Designing a minibinder against a Puccinia FCP1 homology domain

A tyrosine on a target helix is the landmark of this site, its ring set among an aspartate, an asparagine, a cysteine and aliphatic side chains. It belongs to an FCP1 homology domain-containing protein from Puccinia, and the sequence here may cover just one domain.

Target sequence: MDSSSNASTAPSTHVTILNKPAGSKPPKLTIWFDIDNVCRSQDPNPDEYGLAIRGLIRHHSIDPLDYDKNCDLAIPLEDILSPDPKLRQLLMDIDRSKARVWCITNAYKTHALRVLKIMNLSDLIEGVVSCDYTNFNFHCKPEKEYYQEAVARSTGQEPTATNLDKVDFTNHLLVDDALINIVGASKIGFGSSVHFDEDSNAVVTGSNFTVKSEDGTQFERITALEQLRNLDAWKDFFLNK

Starting minibinder, 65 residues: MSKEELRYISVSLQIIWLQRKVLEKIKAGDPGAASLLEFLEGFIKFNDMELPEFMKRVRELKEML

Structure prediction before any mutation:
Amino acid sequence: MDSSSNASTAPSTHVTILNKPAGSKPPKLTIWFDIDNVCRSQDPNPDEYGLAIRGLIRHHSIDPLDYDKNCDLAIPLEDILSPDPKLRQLLMDIDRSKARVWCITNAYKTHALRVLKIMNLSDLIEGVVSCDYTNFNFHCKPEKEYYQEAVARSTGQEPTATNLDKVDFTNHLLVDDALINIVGASKIGFGSSVHFDEDSNAVVTGSNFTVKSEDGTQFERITALEQLRNLDAWKDFFLNK
Amino acid sequence: MSKEELRYISVSLQIIWLQRKVLEKIKAGDPGAASLLEFLEGFIKFNDMELPEFMKRVRELKEML
């Protein structure tokens, strides 16, 4: 009888490999892109980090497959989203001998893969880490446990307590439009954490993108994804500067 | 792409779906109906979606409890 309080230690992530890397020795550096441009609708309960479906599963007996069918699949994404040639070129300009390209999302895997397909980005992404809504206690961004699991599984490691405890974030770079996800990643030691704030009117001058949150956590802010080419931690792996 | 348009559509679909889930619980005599309706009210308010049609339906559901 396993009466462990860790009954929810089963993986809380789906990992989907889209493009197996060429060669036998992948680069150590990993770039993580957010694909949560689809609204994950904020949960009024602060313990859920703004992820409504998690609160609904935990507190209201909601079937996550019913949610996926009626809330995510029902979005007419094909009428709303279209390929962005500038974004595609940005990803094509990443030197894959120097960095791997992954996605990390709070979305369910079916939604995440659908977005990538519609945006014509699937061939440029090595893999996707998404939340497993069918795991009752799944973790999500900005939780350390989610980031640990994503990093471990992106390198083919099983998400055992030992493997998760030794995860080193210094070779992992994250860009995400949700400030809470960036602050969380910075606190646990991501090599670079970039807040993509397209609507910001904050003063960003020259090449100084560094900002601090209220609690003193340091990260970078950009207002256009093209600015990734100019960040000190990112610039050296772009081919067409 | 219009991130705001996508957000609006997604949140609207979730509100409509939640309204159906509340109604289903009411019809089944599920004691969780009131709690889910409270969640729905908070969700609408938090997302700035207090539109007349949504609020009318919330009031109708409250009367059915």

Structures and outcomes alike are computed, so each verdict reflects a predicted interface rather than a measured affinity.

The binder meets the target with two helices. Helix 1 runs from the target's Val38, Ile75 and Ile80 toward the landmark, Tyr67. Helix 2 lies against the target's loop from Ser41 to Pro44 and reaches its Ala52, Leu56 and His60. Every substitution is in the binder, and each variant is built on and compared with the best design so far, the baseline.

1. Trp17 to Tyr ranks better. On helix 1, the tryptophan rests against target Leu56, Ile62, Asp66, Tyr67, Asn70 and Cys71, and hydrogen bonds to Asp66. Tyrosine gives up Leu56 but keeps the rest, including the hydrogen bond. Both side chains combine a flat ring with a donor group, so the smaller phenol may simply fit this partly polar surface more comfortably. Tyr17 enters the baseline.

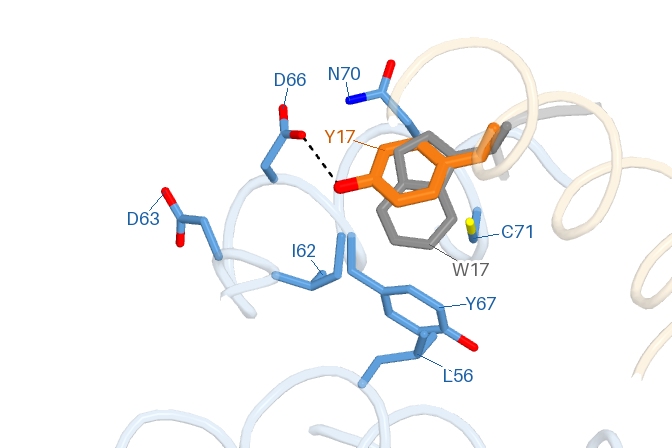
Trp17 to Tyr, with the old side chain in gray, the new one in orange and target residues, including Asp66 and Tyr67, in blue. The close-ups each come from a single predicted structure, whose polar contacts are dashed; only those that persist from model to model count as bonds in the text.

2. Leu13 to Tyr leaves predicted binding essentially unchanged. This helix 1 leucine touches target Ala74 and Ile75, and the larger ring extends to Pro76 as well. Elsewhere, binder Arg20 loses its hydrogen bond to target Asn70, which may offset the added contact. The baseline keeps leucine.

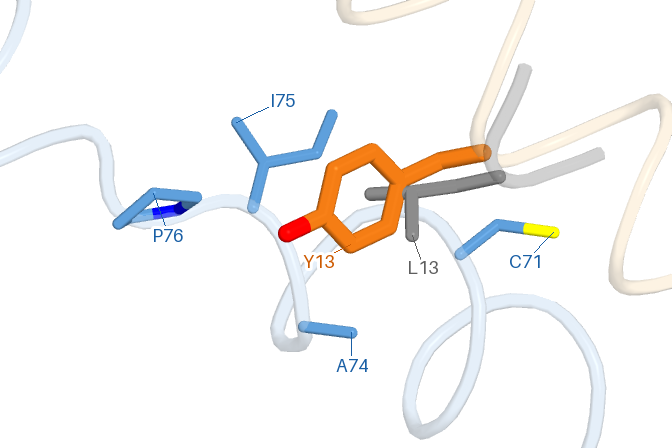
Leu13 to Tyr beside target Ala74, Ile75 and Pro76.

3. Gln19 to Ile, Lys25 to Arg and Leu51 to Thr together rank level with the baseline. Binder positions 19, in helix 1, and 51, in a loop, make no lasting contact with the target before or after. Arg25 donates a hydrogen bond to the backbone of target His60, just as lysine does, so the interface chemistry hardly changes. None is carried forward.

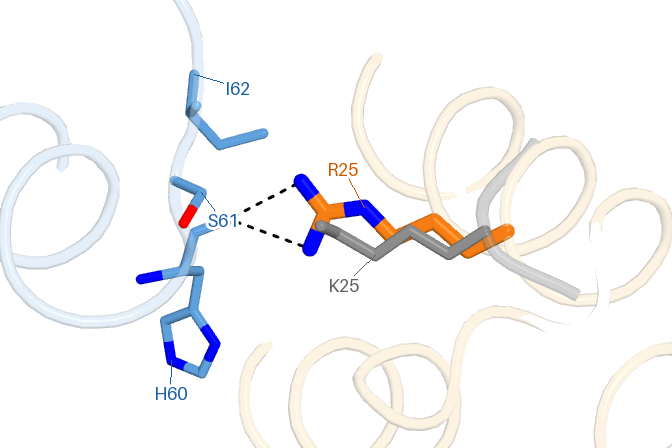
Lys25 to Arg near target His60, Ser61 and Ile62.

4. Phe39 to Ser, Phe43 to Leu and Asn47 to Gln, all on helix 2, are predicted to be harmless but bring no gain. Binder Phe39 spans target Asp43, Leu56 and His60, whereas serine reaches only His60 and hydrogen bonds to it. Leu43 merely grazes target Ser41 and Ala52, where the ring sat, and Gln47 loses the asparagine's bond to the backbone of target Gln42. The contacts do not explain why these losses cost so little. The baseline stands.

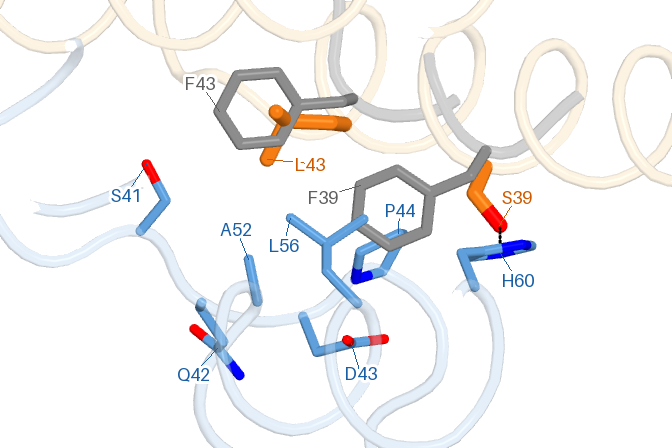
Phe39 to Ser and Phe43 to Leu, with target Ser41, Ala52, Leu56 and His60.

5. Leu6 to Gln, Arg20 to Gln and Phe39 to Ala lower the predicted affinity. Binder Leu6, early in helix 1, nestles against target Val38, Leu77 and Ile80, while the polar glutamine keeps only Ile80. Gln20 loses the hydrogen bond to target Asn70, and Ala39 touches only target His60. Since the previous variant tolerates a small residue at 39, suspicion falls on positions 6 and 20, though neither is isolated. All are discarded.

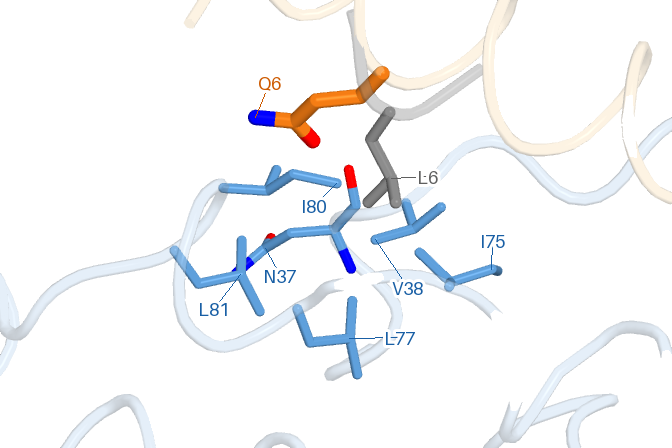
Leu6 to Gln among target Val38, Leu77 and Ile80.

6. Arg7 to His, Phe43 to His and Phe46 to Tyr rank about the same as the baseline. On helix 1, position 7 shifts from target Cys39 to Val38. On helix 2, His43 trades packing against target Ser41 and Ala52 for a hydrogen bond to Ser41, and Tyr46 stays against target Gln42. This polar loop seems to accept either polar or nonpolar rings. Nothing is retained.

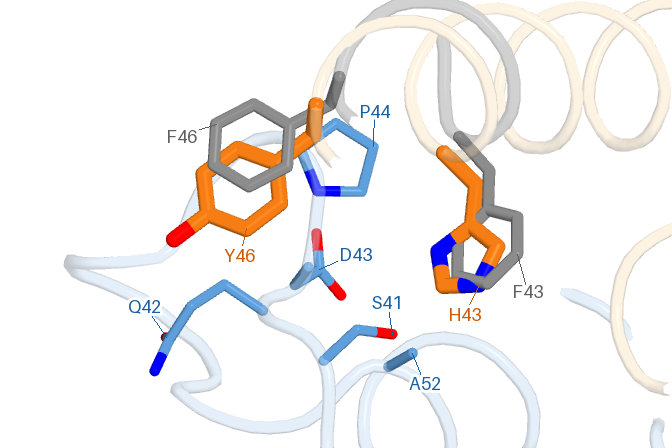
Phe43 to His and Phe46 to Tyr, with target Ser41, Gln42 and Ala52.

7. Leu6 to Ile, Ser10 to Asn and Leu36 to Val rank far worse. Ile6 keeps target Val38 and Ile80 but loses Leu77. On helix 1, Ser10 only brushes target Ser41 and Ile75, whereas asparagine presses its amide against Val38 and Ile75. Val36, on helix 2, still meets target His60. Burying an amide without a partner could be costly, as could putting beta-branched residues in helices, but these effects cannot be separated. The variant is dropped.

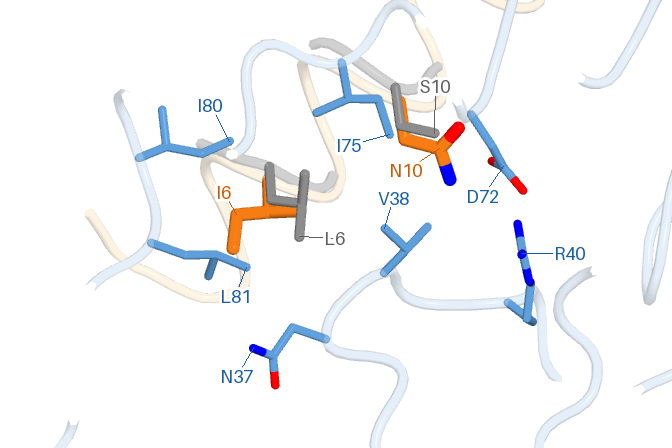
Leu6 to Ile and Ser10 to Asn near target Val38, Ile75 and Ile80.

8. With Phe46 to Tyr alone, predicted binding is about unchanged. The ring still lies on target Gln42, now hydrogen bonds to it, and also reaches Pro44. A hydrogen bond near solvent may do little more than replace one to water. Phe46 stays.

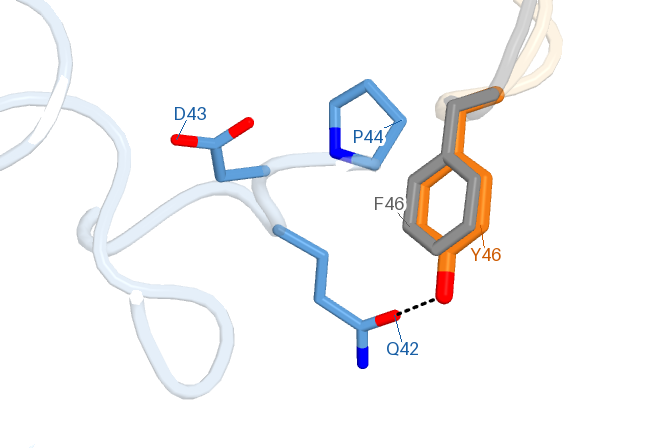
Phe46 to Tyr beside target Gln42, Asp43 and Pro44.

9. Ser10 to Glu is predicted to weaken binding. Unlike the small serine, glutamate forms a salt bridge with target Arg40, but it also lies against the target's nonpolar Ile75 and near its negative Asp72. Binder Leu6 loses target Val38, and binder Gln14 loses its hydrogen bond to target Ser41. Repulsion and disturbed neighbors plausibly outweigh both the salt bridge and new helix 2 contacts with target Tyr49. The baseline keeps serine.

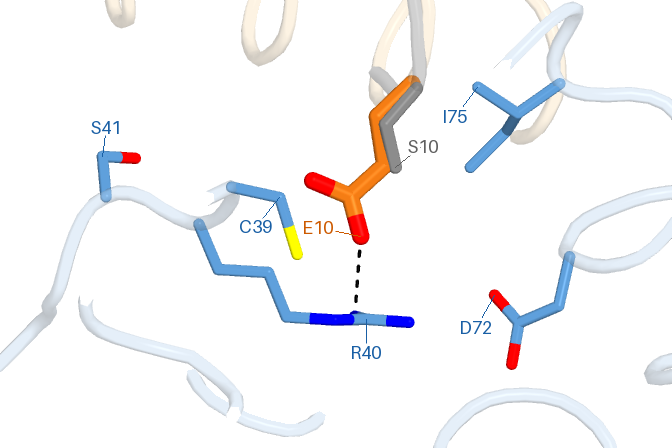
Ser10 to Glu among target Arg40, Asp72 and Ile75.

10. Arg7 to Leu, Tyr17 to Glu and Arg20 to Lys sharply reduce predicted binding. In the baseline, these positions contact target Cys39, the patch around Asp66 and Tyr67, and Asn70, respectively. The variant cannot be placed reliably on the target, so its contacts are unknown. Replacing a ring with a carboxylate beside target Asp66 is a plausible but unproven cause. The baseline is kept.

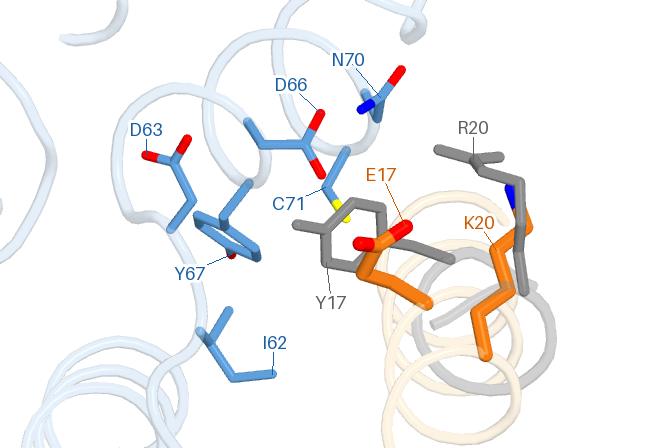
Tyr17 to Glu and Arg20 to Lys, with target Asp66, Tyr67 and Asn70.

11. With Ser2 to Glu, Tyr17 to Leu and Arg20 to His, predicted affinity is much lower. Binder Ser2, in the opening loop, only skims target Ile80, while Tyr17 and Arg20 hydrogen bond to target Asp66 and Asn70. Again no trustworthy bound arrangement emerges, and the variant is discarded. Leucine has neither ring nor donor, which suggests that hydrophobicity alone is insufficient at 17. However, both variants that remove the ring also replace Arg20.

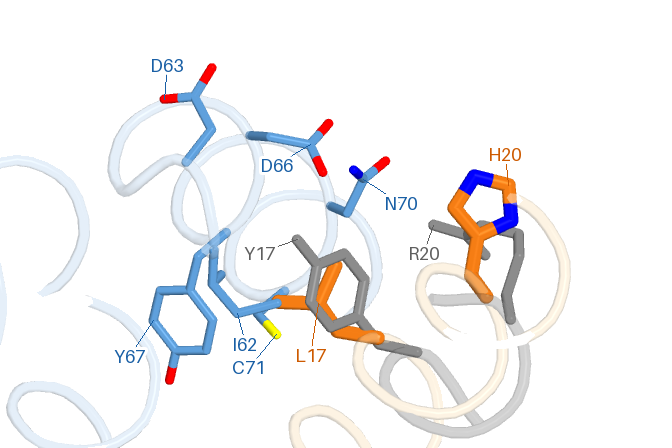
Tyr17 to Leu and Arg20 to His, with target Ile62, Asp66, Tyr67 and Asn70.

12. Ser10 to Met, Leu13 to Tyr and Leu18 to Ile are predicted to strengthen binding. Methionine settles against target Val38 and Ile75, where serine made little contact. Tyr13 again adds target Pro76, and Ile18 keeps the leucine's contact with target Leu56. Binder Tyr17 gains a hydrogen bond to the backbone of target Tyr67, and binder Arg20 now bonds to the backbone of target Asn70. Tyr13 alone was neutral, and a nonpolar residue at 10 should suit this surface better than asparagine or glutamate, but the gain can only be assigned to the set. All three enter the baseline.

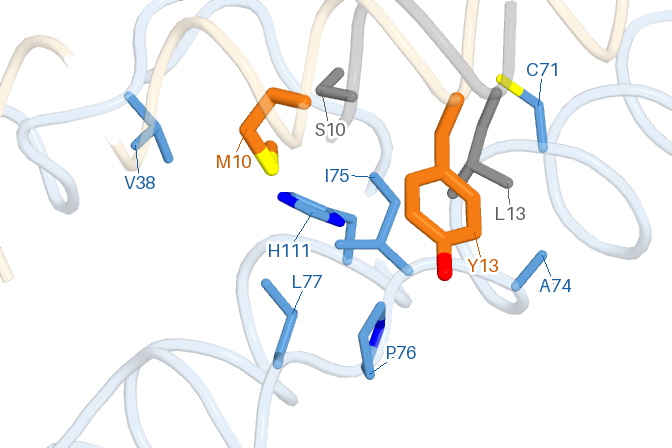
Leu13 to Tyr and Ser10 to Met, with target Val38, Ala74, Ile75 and Pro76.

13. Lys3 to Asn makes no appreciable difference to the ranking. At the start of helix 1, a salt bridge to target Asp177 gives way to a hydrogen bond with target Glu198. One polar contact apparently serves as well as the other. Lysine remains.

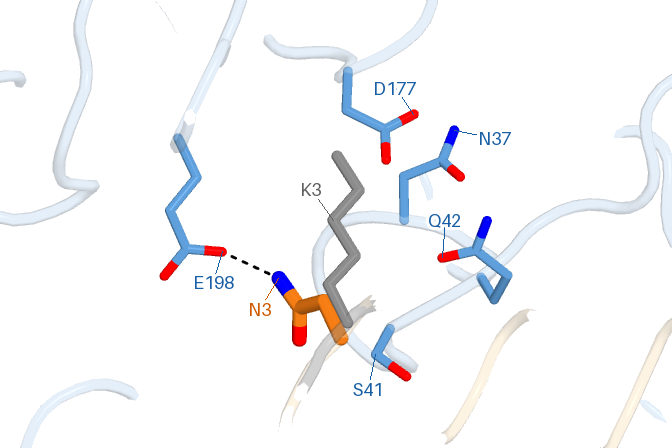
Lys3 to Asn, with target Asp177 and Glu198.

14. Ile18 to Met leaves predicted affinity about where it was. Both helix 1 side chains lean on target Leu56, suggesting that this nonpolar contact is not fussy about shape. Isoleucine is kept.

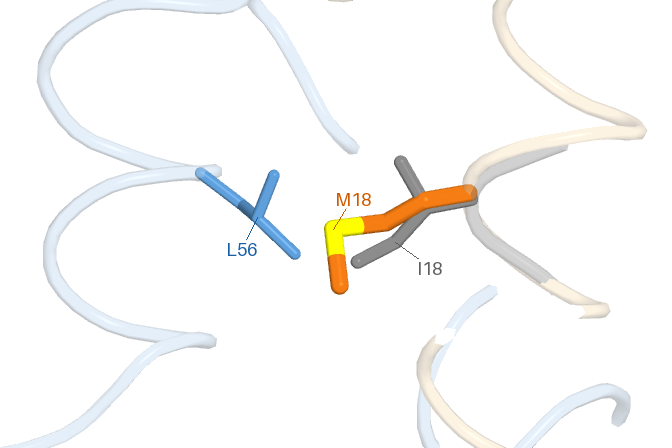
Ile18 to Met beside target Leu56.

15. Lys25 to Arg, this time alone, is predicted to be neutral. Either basic side chain hydrogen bonds to the backbone of target His60, in agreement with variant 3. The baseline does not change.

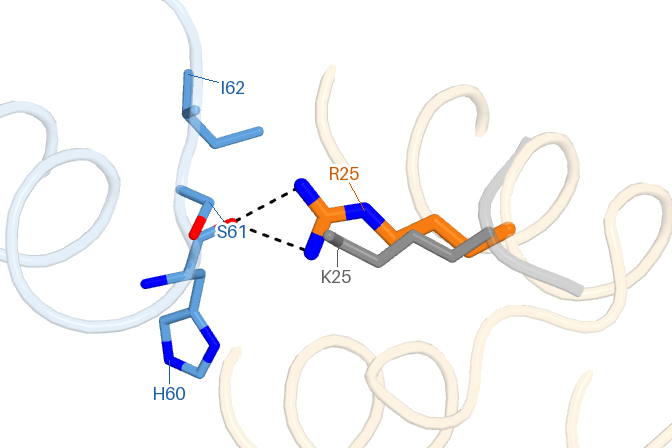
Lys25 to Arg alongside target His60, Ser61 and Ile62.

The best design is variant 12, which carries Ser10 to Met, Leu13 to Tyr, Trp17 to Tyr and Leu18 to Ile. It ranks far better than the start, and its interface is predicted with confidence.

Final sequence: MSKEELRYIMVSYQIIYIQRKVLEKIKAGDPGAASLLEFLEGFIKFNDMELPEFMKRVRELKEML

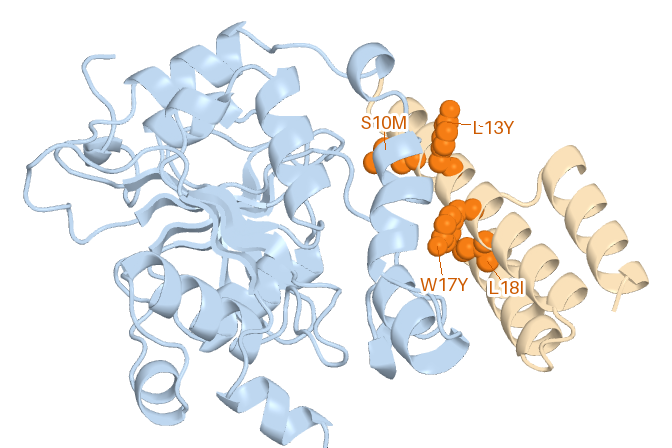
The final complex, with the target in pale blue, the binder in pale orange and side chains that differ from the start as orange spheres.

Against this target, the predictions favor an interface carried by helix 1. At binder position 17 they favor a ring that can hydrogen bond to target Asp66, with tyrosine ahead of tryptophan. The best design also covers the target's nonpolar Val38, Ile75, Pro76 and Ile80 with binder Leu6, Ile9, Met10 and Tyr13. Polar support comes from binder Gln14, Arg20 and Lys21, the last forming a salt bridge with target Asp66, though none of these is tested alone.

The predictions leave more freedom elsewhere in the binder: isoleucine or methionine at 18, either basic residue at 25, lysine or asparagine at 3, and varied side chains at 39, 43 and 46. They disfavor glutamate at 10 and, on the evidence of combined substitutions, amides at 6 or 10 and losing Tyr17 together with Arg20.